Q: The target is an ATPase AAA-type core domain-containing protein from an Actinomycetota bacterium.

Target sequence: MRRQVAFLCALQHRPDVLVLDEPSSGVEPLGRARLWDQIRGQSQRGVGVLVTTHYMQEAQQCDRLLLMSQGRLVAQGTEADIVDGTTAVAVASDDWARVFAVLSAAGLAVNLAGRDVRVIDPDLPVVRELLAGQGIEAACHEVPATIEERMTMLART

Starting minibinder: MRRSLSASSHFLFLIGGFTEEEIERLVEQFVEQEKNGSFDLPEIVRRAGIKSAIVISDDEEEVEQ

Folding the sequences together gives this model.
């Protein structure tokens, strides 16, 4: 693969720092795992690795995140530091499509995770009252926010 | 091809091998480039004073003809 060859060629120069721009884009799962193993191997040898990406699923692979939004540095630290103390409300219902519509119409910031509706502005009593007012039976509980949800909250300010 | 930072969100992941001074310099250069409406990773790294760096881009390039 061209990226794998470029990566191996770069290592022959013994750089102090590798900068990888969107390195997981278009890479199958096994290839992605091998890439991250190589990245960790280089960091263990003292090489600094900087990765740019729009895909937050790999945030747990890094020692430090810098989050840029709308031309500003809005957060930095580990994934845990950035999401610490931040919650969302998960709403489980057989009627998930109505849940999404009702909460969206009420002006709440909502996403779907599969069939689960997640509310980024987590006021459990408000969510429960809205759903009860529409006759919707749902299980609502606070959950830790994802990095994606935390970033959405940060971008709104 | 330059990316506009004012219209999108980016993550920059740092894995090992950086001092706090290097991180601070990278942040300073990154912020400075954004003020100028640019996002040029090789230049950011160069201006941060990182001397032995190699940039591998995930460009979508057309196949050579």
């Amino acid at each position: 693969m061209r990226r794998q060859v470029a990566f191996l060629c770069a290592l022959q120069h013994r750089p102090d720092v590798l900068v990888l721009d969107e390195p997981s884009s278009g890479v199958e799962p096994l290839g992605r795992a091998r890439l991250w193993d190589q990245i960790r191997g280089q960091s263990q040898r003292g090489v600094g690795v900087l990765v740019t990406t729009h895909y937050m699923q790999e945030a747990q692979q890094c020692d430090r995140l810098l989050l840029m939004s709308q031309g500003r540095l809005v957060a930095q630290g580990t994934e845990a530091d950035i999401v610490d103390g931040t919650t969302a409300v998960a709403v489980a219902s057989d009627d998930w499509a109505r849940v999404f519509a009702v909460l969206s119409a009420a002006g709440l910031a909502v996403n779907l995770a599969g069939r689960d509706v997640r509310v980024i502005d987590p006021d459990l009593p408000v969510v429960r009252e809205l759903l009860a007012g529409q006759g919707i039976e749902a299980a609502c509980h606070e959950v830790p926010a994802t990095i994606e949800e935390r970033m959405t909250m940060l971008a709104r300010t | 091809m330059r990316r506009s930072l004012s219209a999108s969100s980016h993550f920059l992941f740092l894995i090992g091998g950086f001092t706090e001074e290097e991180i601070e310099r990278l942040v300073e250069q990154f912020v400075e480039q954004e003020k100028n409406g640019s996002f040029d990773l090789p230049e950011i790294v160069r201006r941060a004073g990182i001397k032995s760096a190699i940039v591998i881009s995930d460009d979508e390039e057309e196949v050579e003809q």

A: All structures and binding outcomes here are computed predictions, not experimental measurements.

Q: Is binding predicted to be tighter or looser after L12V+I56V in the binder?

A: Tighter, so this variant becomes the current lead. Both replacements shorten a greasy side chain while preserving its strand's backbone hydrogen bonds to the target. V12 keeps target L50 and L66 but leaves T52; V56 keeps target A6 and L20 but leaves F7 and A10. Binder L26 and F30 now reach target L50, so the smaller side chains may allow a closer fit, though neither can be credited alone.

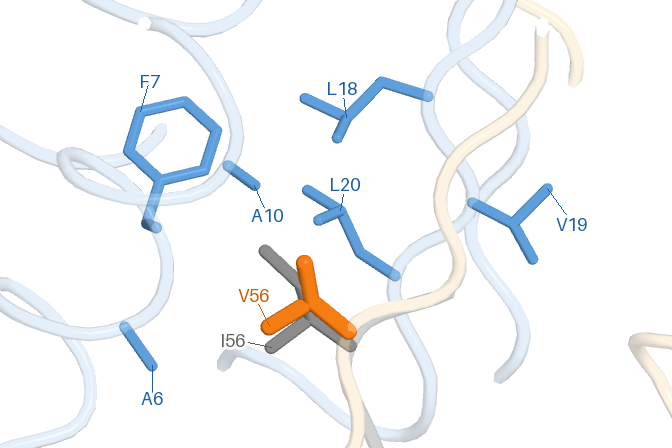
I56V beside target A6, F7, A10 and L20, with the old side chain gray, the new one orange and the target's residues blue. Only one of the repeated predictions is pictured each time, with dashes for its possible hydrogen bonds; some don't hold up in repeat predictions, and the text doesn't count them.

Q: If we swap in I54T+D58E, does the modelled binder hold on any differently?

A: Yes, its predicted hold weakens, so the lead stays. On the second strand, T54 still meets target A10 and P15 but no longer H13. In the following loop, E58 touches target R3 without the salt bridge D58 made. Either loss could matter.

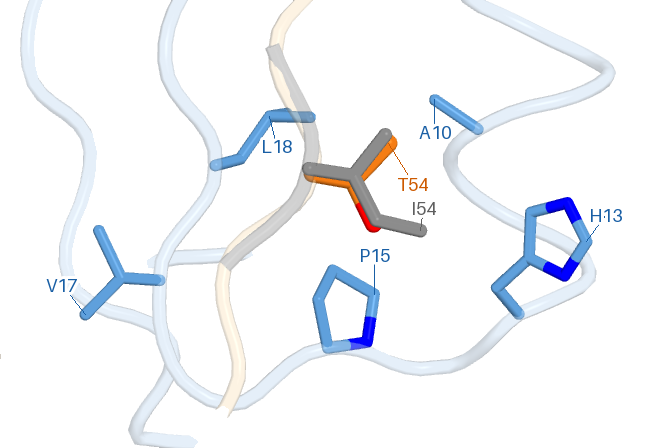
I54T with target A10, H13 and P15.

Q: Does L14D retain less predicted affinity than the current lead?

A: Yes, far less, and it is dropped. L14, on the first strand, lies against target L50 and R64. Aspartate keeps the backbone bonds to target D63 and R64 but loses L50 and forms no salt bridge with the arginine. Placing a charge beside a hydrophobic patch is probably costly.

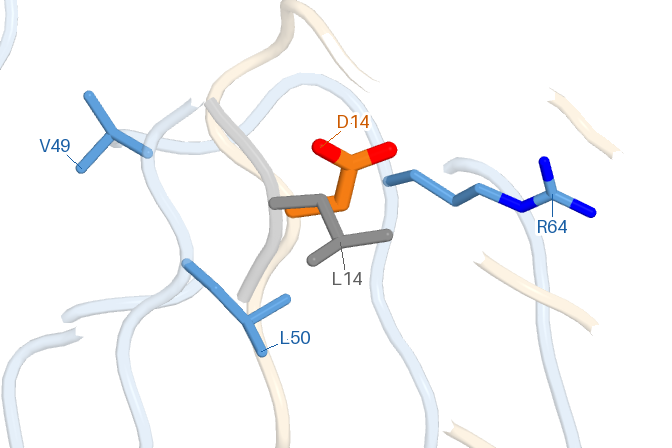
L14D with target V49, L50 and R64.

Q: Would you expect I15Q+A53M to destabilise the complex?

A: Yes, it is likely destabilised, so neither replacement is kept. Binder I15 nestles among target W36, I39, V49 and C62, and of these the polar glutamine rests only against I39. M53 meets target V17, just as alanine did. The lost hydrophobic contact is the likelier cause, though the pair is not separated.

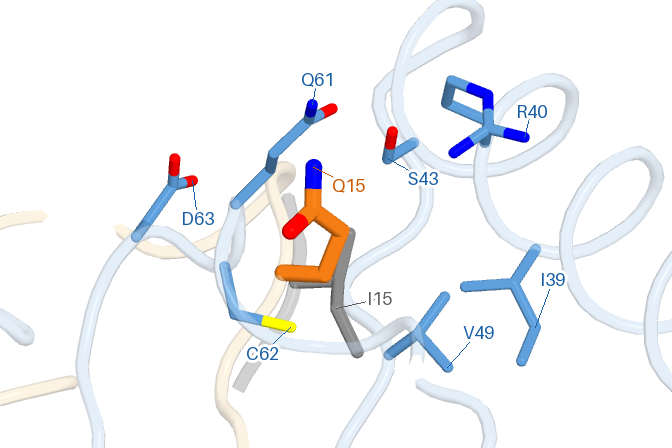
I15Q with target I39, V49 and C62.

Q: Tighter or looser predicted binding after S52N?

A: Tighter, and this is the new lead. Position 52 sits just before the binder's second strand, its backbone paired with target D16 and V17. Serine also bonded to the D16 backbone. Asparagine instead hydrogen-bonds to D16's side chain and target R14's backbone, and leans on P15. Its longer amide seems well suited to this polar target loop.

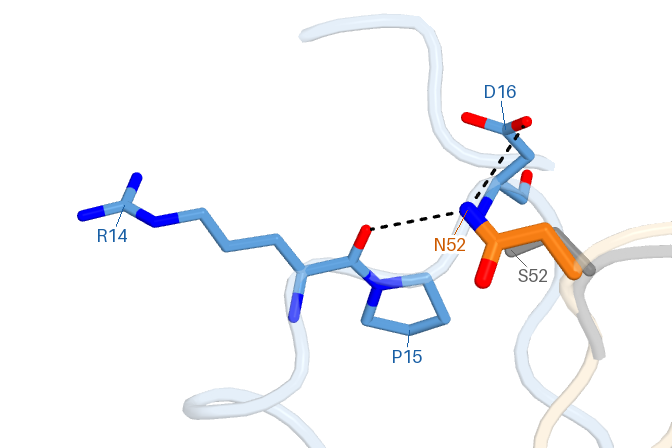
S52N with target R14, P15 and D16.

Q: With I15W swapped in, is the predicted hold any different?

A: Not really, so I15 stays. Tryptophan keeps isoleucine's hydrophobic partners, adds target V51 and Q61, and hydrogen-bonds to the Q61 backbone. Meanwhile binder F13 loses target W36. The site apparently accepts a large ring without rewarding it.

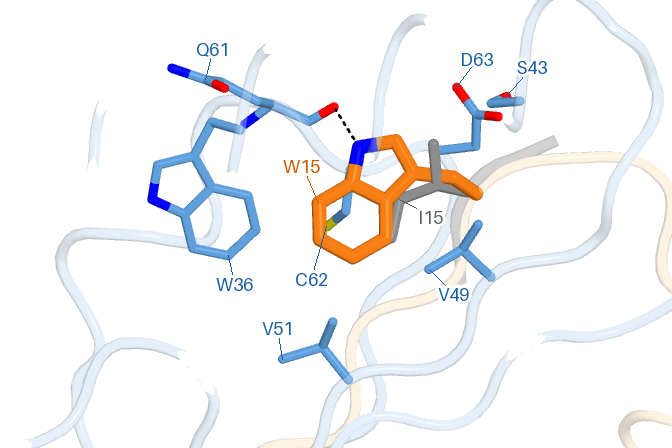
I15W with target W36, V49, V51, Q61 and C62.

Q: Is L14W computed to retain less affinity than the current lead?

A: Yes, less, and it is set aside. Tryptophan keeps target L50 and R64 and adds L66, but along the same strand binder H10, F11 and F13 lose contact with target H54, Y55 and W36, respectively. The bulky ring may nudge the strand out of place.

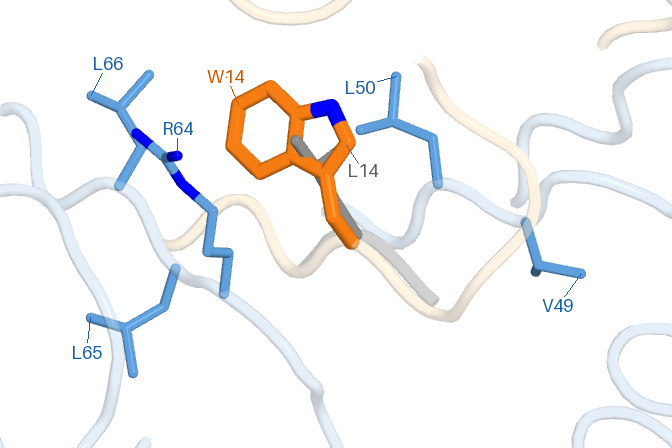
L14W with target L50, R64 and L66.

Q: Should we expect E34Y to destabilise the complex?

A: No, stability likely stays the same, as does the lead. On the binder's first helix, both side chains lie against target M68 and G71. Tyrosine gives up glutamate's hydrogen bond to the G71 backbone, which suggests that bond is dispensable.

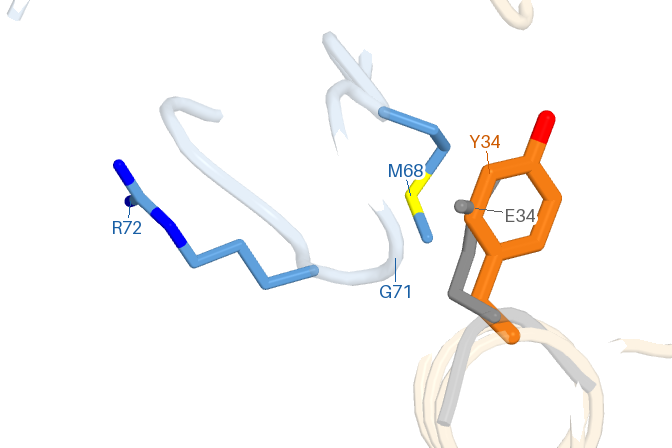
E34Y with target M68, G71 and R72.

Q: Does F13Q+L14F make predicted binding tighter or looser?

A: Tighter, and both replacements carry forward. Q13 gives up phenylalanine's side-chain contacts with target W36, V51 and T53, but hydrogen-bonds to the backbone of target E58 and Q60. F14 keeps target L50 and R64 and extends to L66, while binder E24 gains a salt bridge with R64. Phenylalanine may cover this patch without tryptophan's crowding, but the gain belongs to the pair.

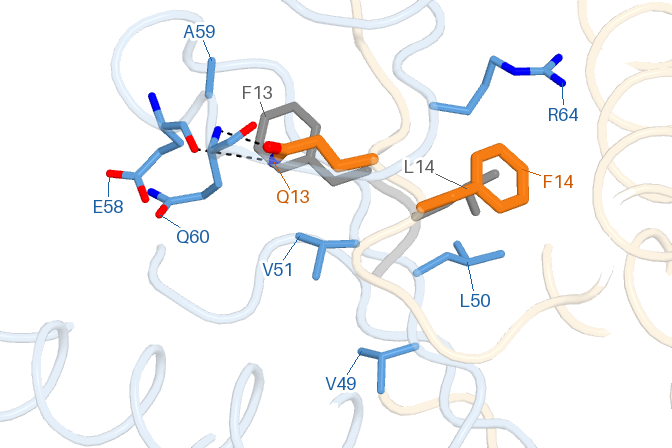
F13Q+L14F with target L50, V51, E58, Q60 and R64.

Q: If Q13L goes in, does the modelled grip change?

A: Not really, so Q13 remains. Leucine trades the hydrogen bonds to target E58 and Q60 for close contact with target W36, V51 and T53. This site seems to accept either polar bonding or hydrophobic filling, so glutamine's bonds are not essential.

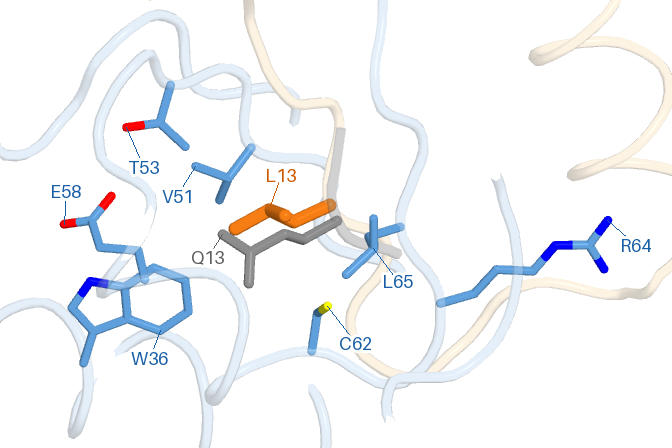
Q13L with target W36, V51, T53 and E58.

Q: Does S6D leave less predicted affinity than the current lead has?

A: No, about the same, and the lead is unchanged. In the binder's opening loop, serine only grazes target Q70, and aspartate finds no lasting partner. There is little to gain or lose.

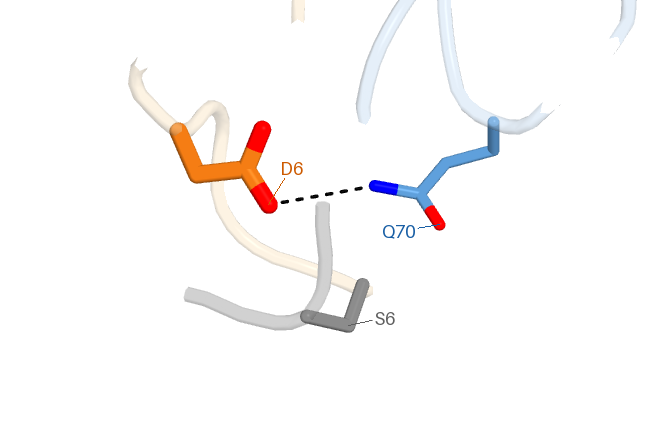
S6D near target Q70, with the old binder laid onto the new pose.

Q: Would you expect R2E to unsettle the complex?

A: No, it is likely just as stable, and R2 stays. Neither side chain engages the target consistently, which probably explains why reversing the charge at this tip of the binder matters so little.

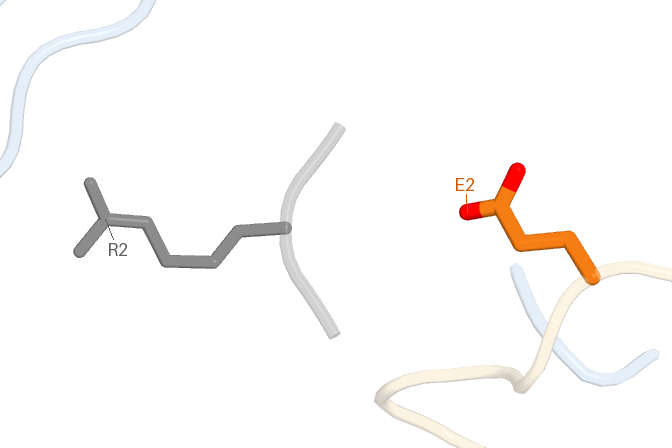
R2E, with the old binder laid onto the new pose and no target residue close enough to draw.

Q: Tighter or looser in the prediction after V12I+F30P?

A: Far looser, so both are discarded. I12 keeps target L50 and L66, exchanging T52 for M68. F30 reached from the first helix onto target L50, T52 and L66, whereas proline merely brushes target G71. Proline removes that aromatic cover and tends to break helices, making it the main suspect, though I12 may contribute.

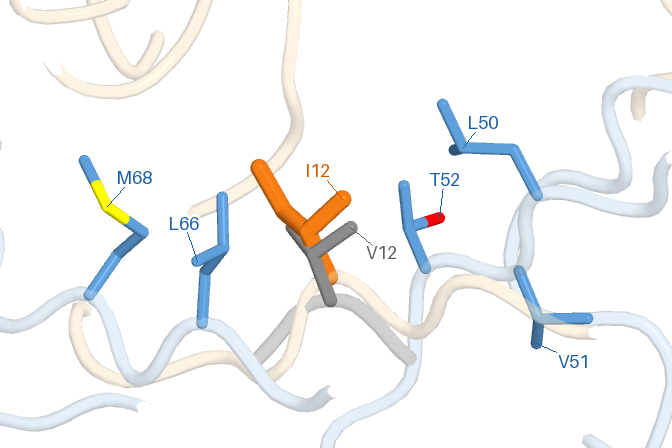
V12I with target L50, T52, L66 and M68.

Q: Does the modelled binder hold on differently with E34Y+I54T?

A: Not really, and the lead stands. Y34 stays against target M68, G71 and R72, hydrogen-bonding to the M68 backbone instead of those of S69 and G71. T54 again loses target H13. Since that is tolerated here, the earlier decline with I54T+D58E may owe more to D58E, although the surrounding binder has changed.

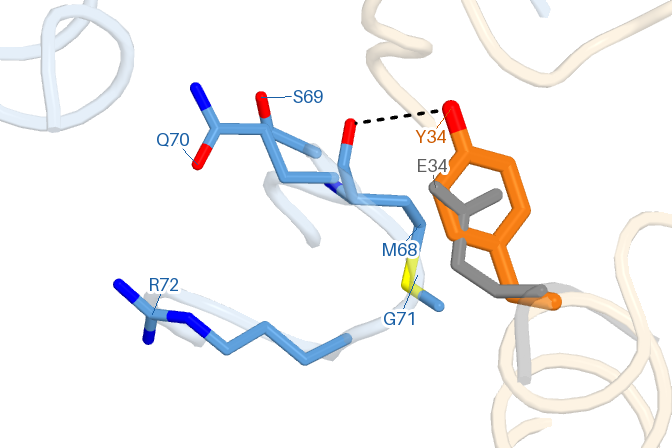
E34Y with target M68, S69, G71 and R72.

Q: Is F18T+D58R predicted to retain less affinity than the current lead?

A: Yes, less, so neither is adopted. F18, in the loop after the first strand, covers target V17, G48, V49 and L50, a nonpolar surface that the small threonine hardly reaches. R58 moves from a faint contact with target R3 to lie against target D21 and E22, without a salt bridge. Losing the ring is a plausible cause, but arginine could share the blame.

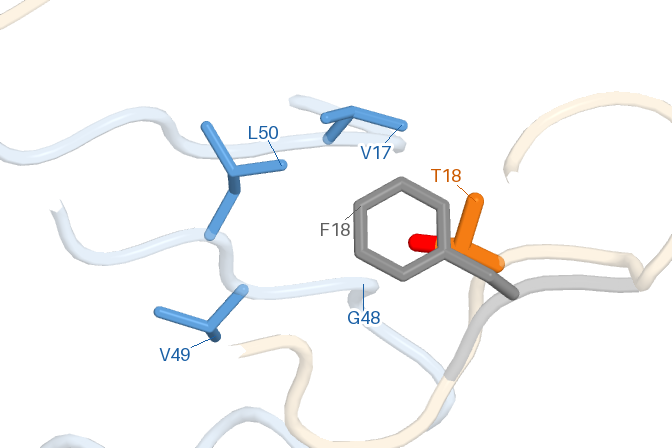
F18T with target V17, G48, V49 and L50.

Q: Would you expect the complex to be less stable with F39L+E60R?

A: No, it likely stays as stable, and the lead holds. In the loop between the binder's helices, leucine loses phenylalanine's contact with target T52, but binder L41 picks it up, perhaps compensating. On the third strand, E60 only skims target R2, and R60 has no persistent partner.

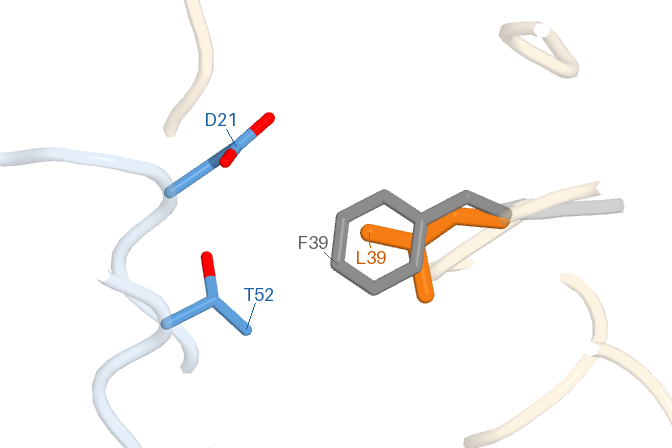
F39L with target D21 and T52.

Q: Is predicted binding tighter or looser after F30W+E34L?

A: Looser, so the lead is kept. W30 retains target L50 and T52 but trades L66 for M68, and binder V12 and F39 both lose T52. L34 adds target L73 but cannot make glutamate's hydrogen bonds to the S69 and G71 backbone. Tyrosine at 34 did without those particular bonds, so crowding by tryptophan seems likelier, though it is not isolated.

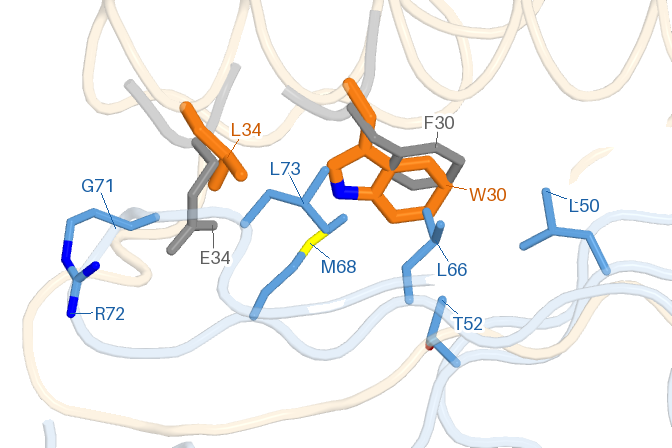
F30W+E34L with target L50, T52, L66, M68 and L73.

Q: Does swapping in E61D alter the predicted hold?

A: Not really, and E61 stays. This third-strand glutamate has no regular contact with the target, and aspartate only just reaches target R3. The charge is preserved at what looks like a peripheral position.

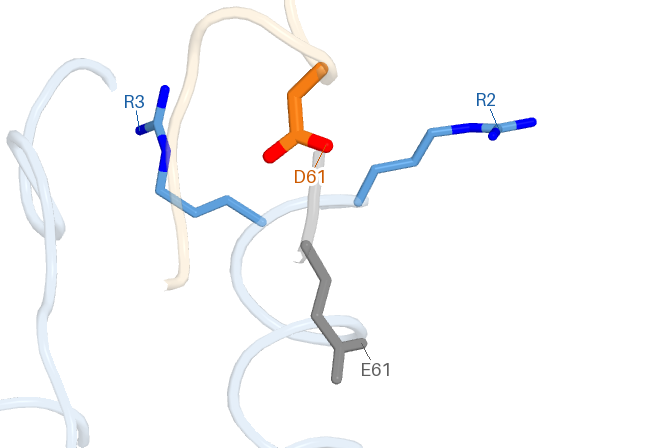
E61D near target R2 and R3, with the old binder laid onto the new pose.

Q: Does R2H+F11L retain less computed affinity than the current lead?

A: No, about as much, and it is not taken up. Binder position 2 remains disengaged. On the first strand, L11 keeps target T53, M56 and L67, exchanging Y55 and M151 for A59 and L65. The site seems content with a sizeable hydrophobic side chain, aromatic or not.

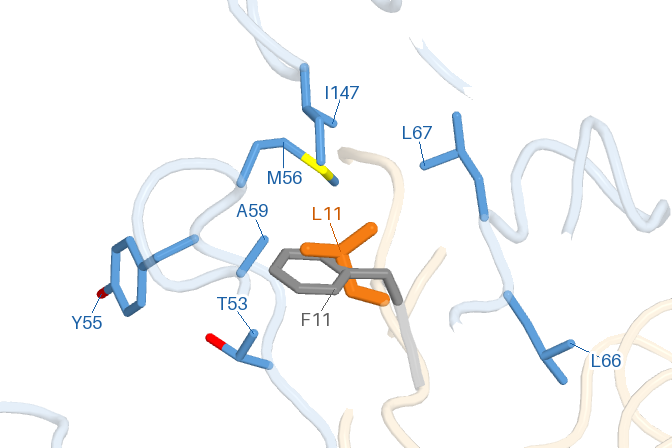
F11L with target T53, Y55, M56, A59 and L67.

Q: Which design comes out best overall?

A: The one carrying L12V+F13Q+L14F+S52N+I56V. It is predicted to bind far better than the starting design, with a confidently modelled interface.

Final sequence: MRRSLSASSHFVQFIGGFTEEEIERLVEQFVEQEKNGSFDLPEIVRRAGIKNAIVVSDDEEEVEQ

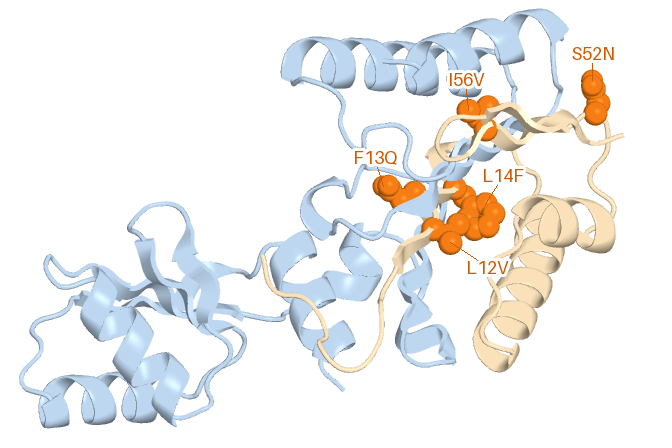
The final complex, with the target pale blue, the binder pale orange and the side chains that differ from the start as orange spheres.

Q: What does this target want from a binder?

A: The predictions favor binder strands that pair with the target's own. Binder residues 10 to 16 bond to the backbone along target V49 to T53 and D63 to M68, while residues 52 to 56 follow target D16 to D21.

Along those strands, they favor hydrophobic side chains of fitting size: valine at 12 and 56, which helped as a pair, phenylalanine at 14, and isoleucine or tryptophan at 15. Position 11 takes phenylalanine or leucine, and 13 takes glutamine or leucine. Binder F18 and F30 appear worth keeping over the nonpolar surface around target L50, though each was changed only alongside another residue.

At the polar edges, asparagine at 52 gives the one predicted gain traceable to a single replacement, and binder E20 and E24 form salt bridges with target R64. Binder positions 2, 6, 60 and 61 seem to matter little.

The predictions disfavor aspartate or tryptophan at 14. Less certainly, because these came in pairs, they also argue against glutamine at 15, threonine at 18, proline or tryptophan at 30, and glutamate or arginine at 58.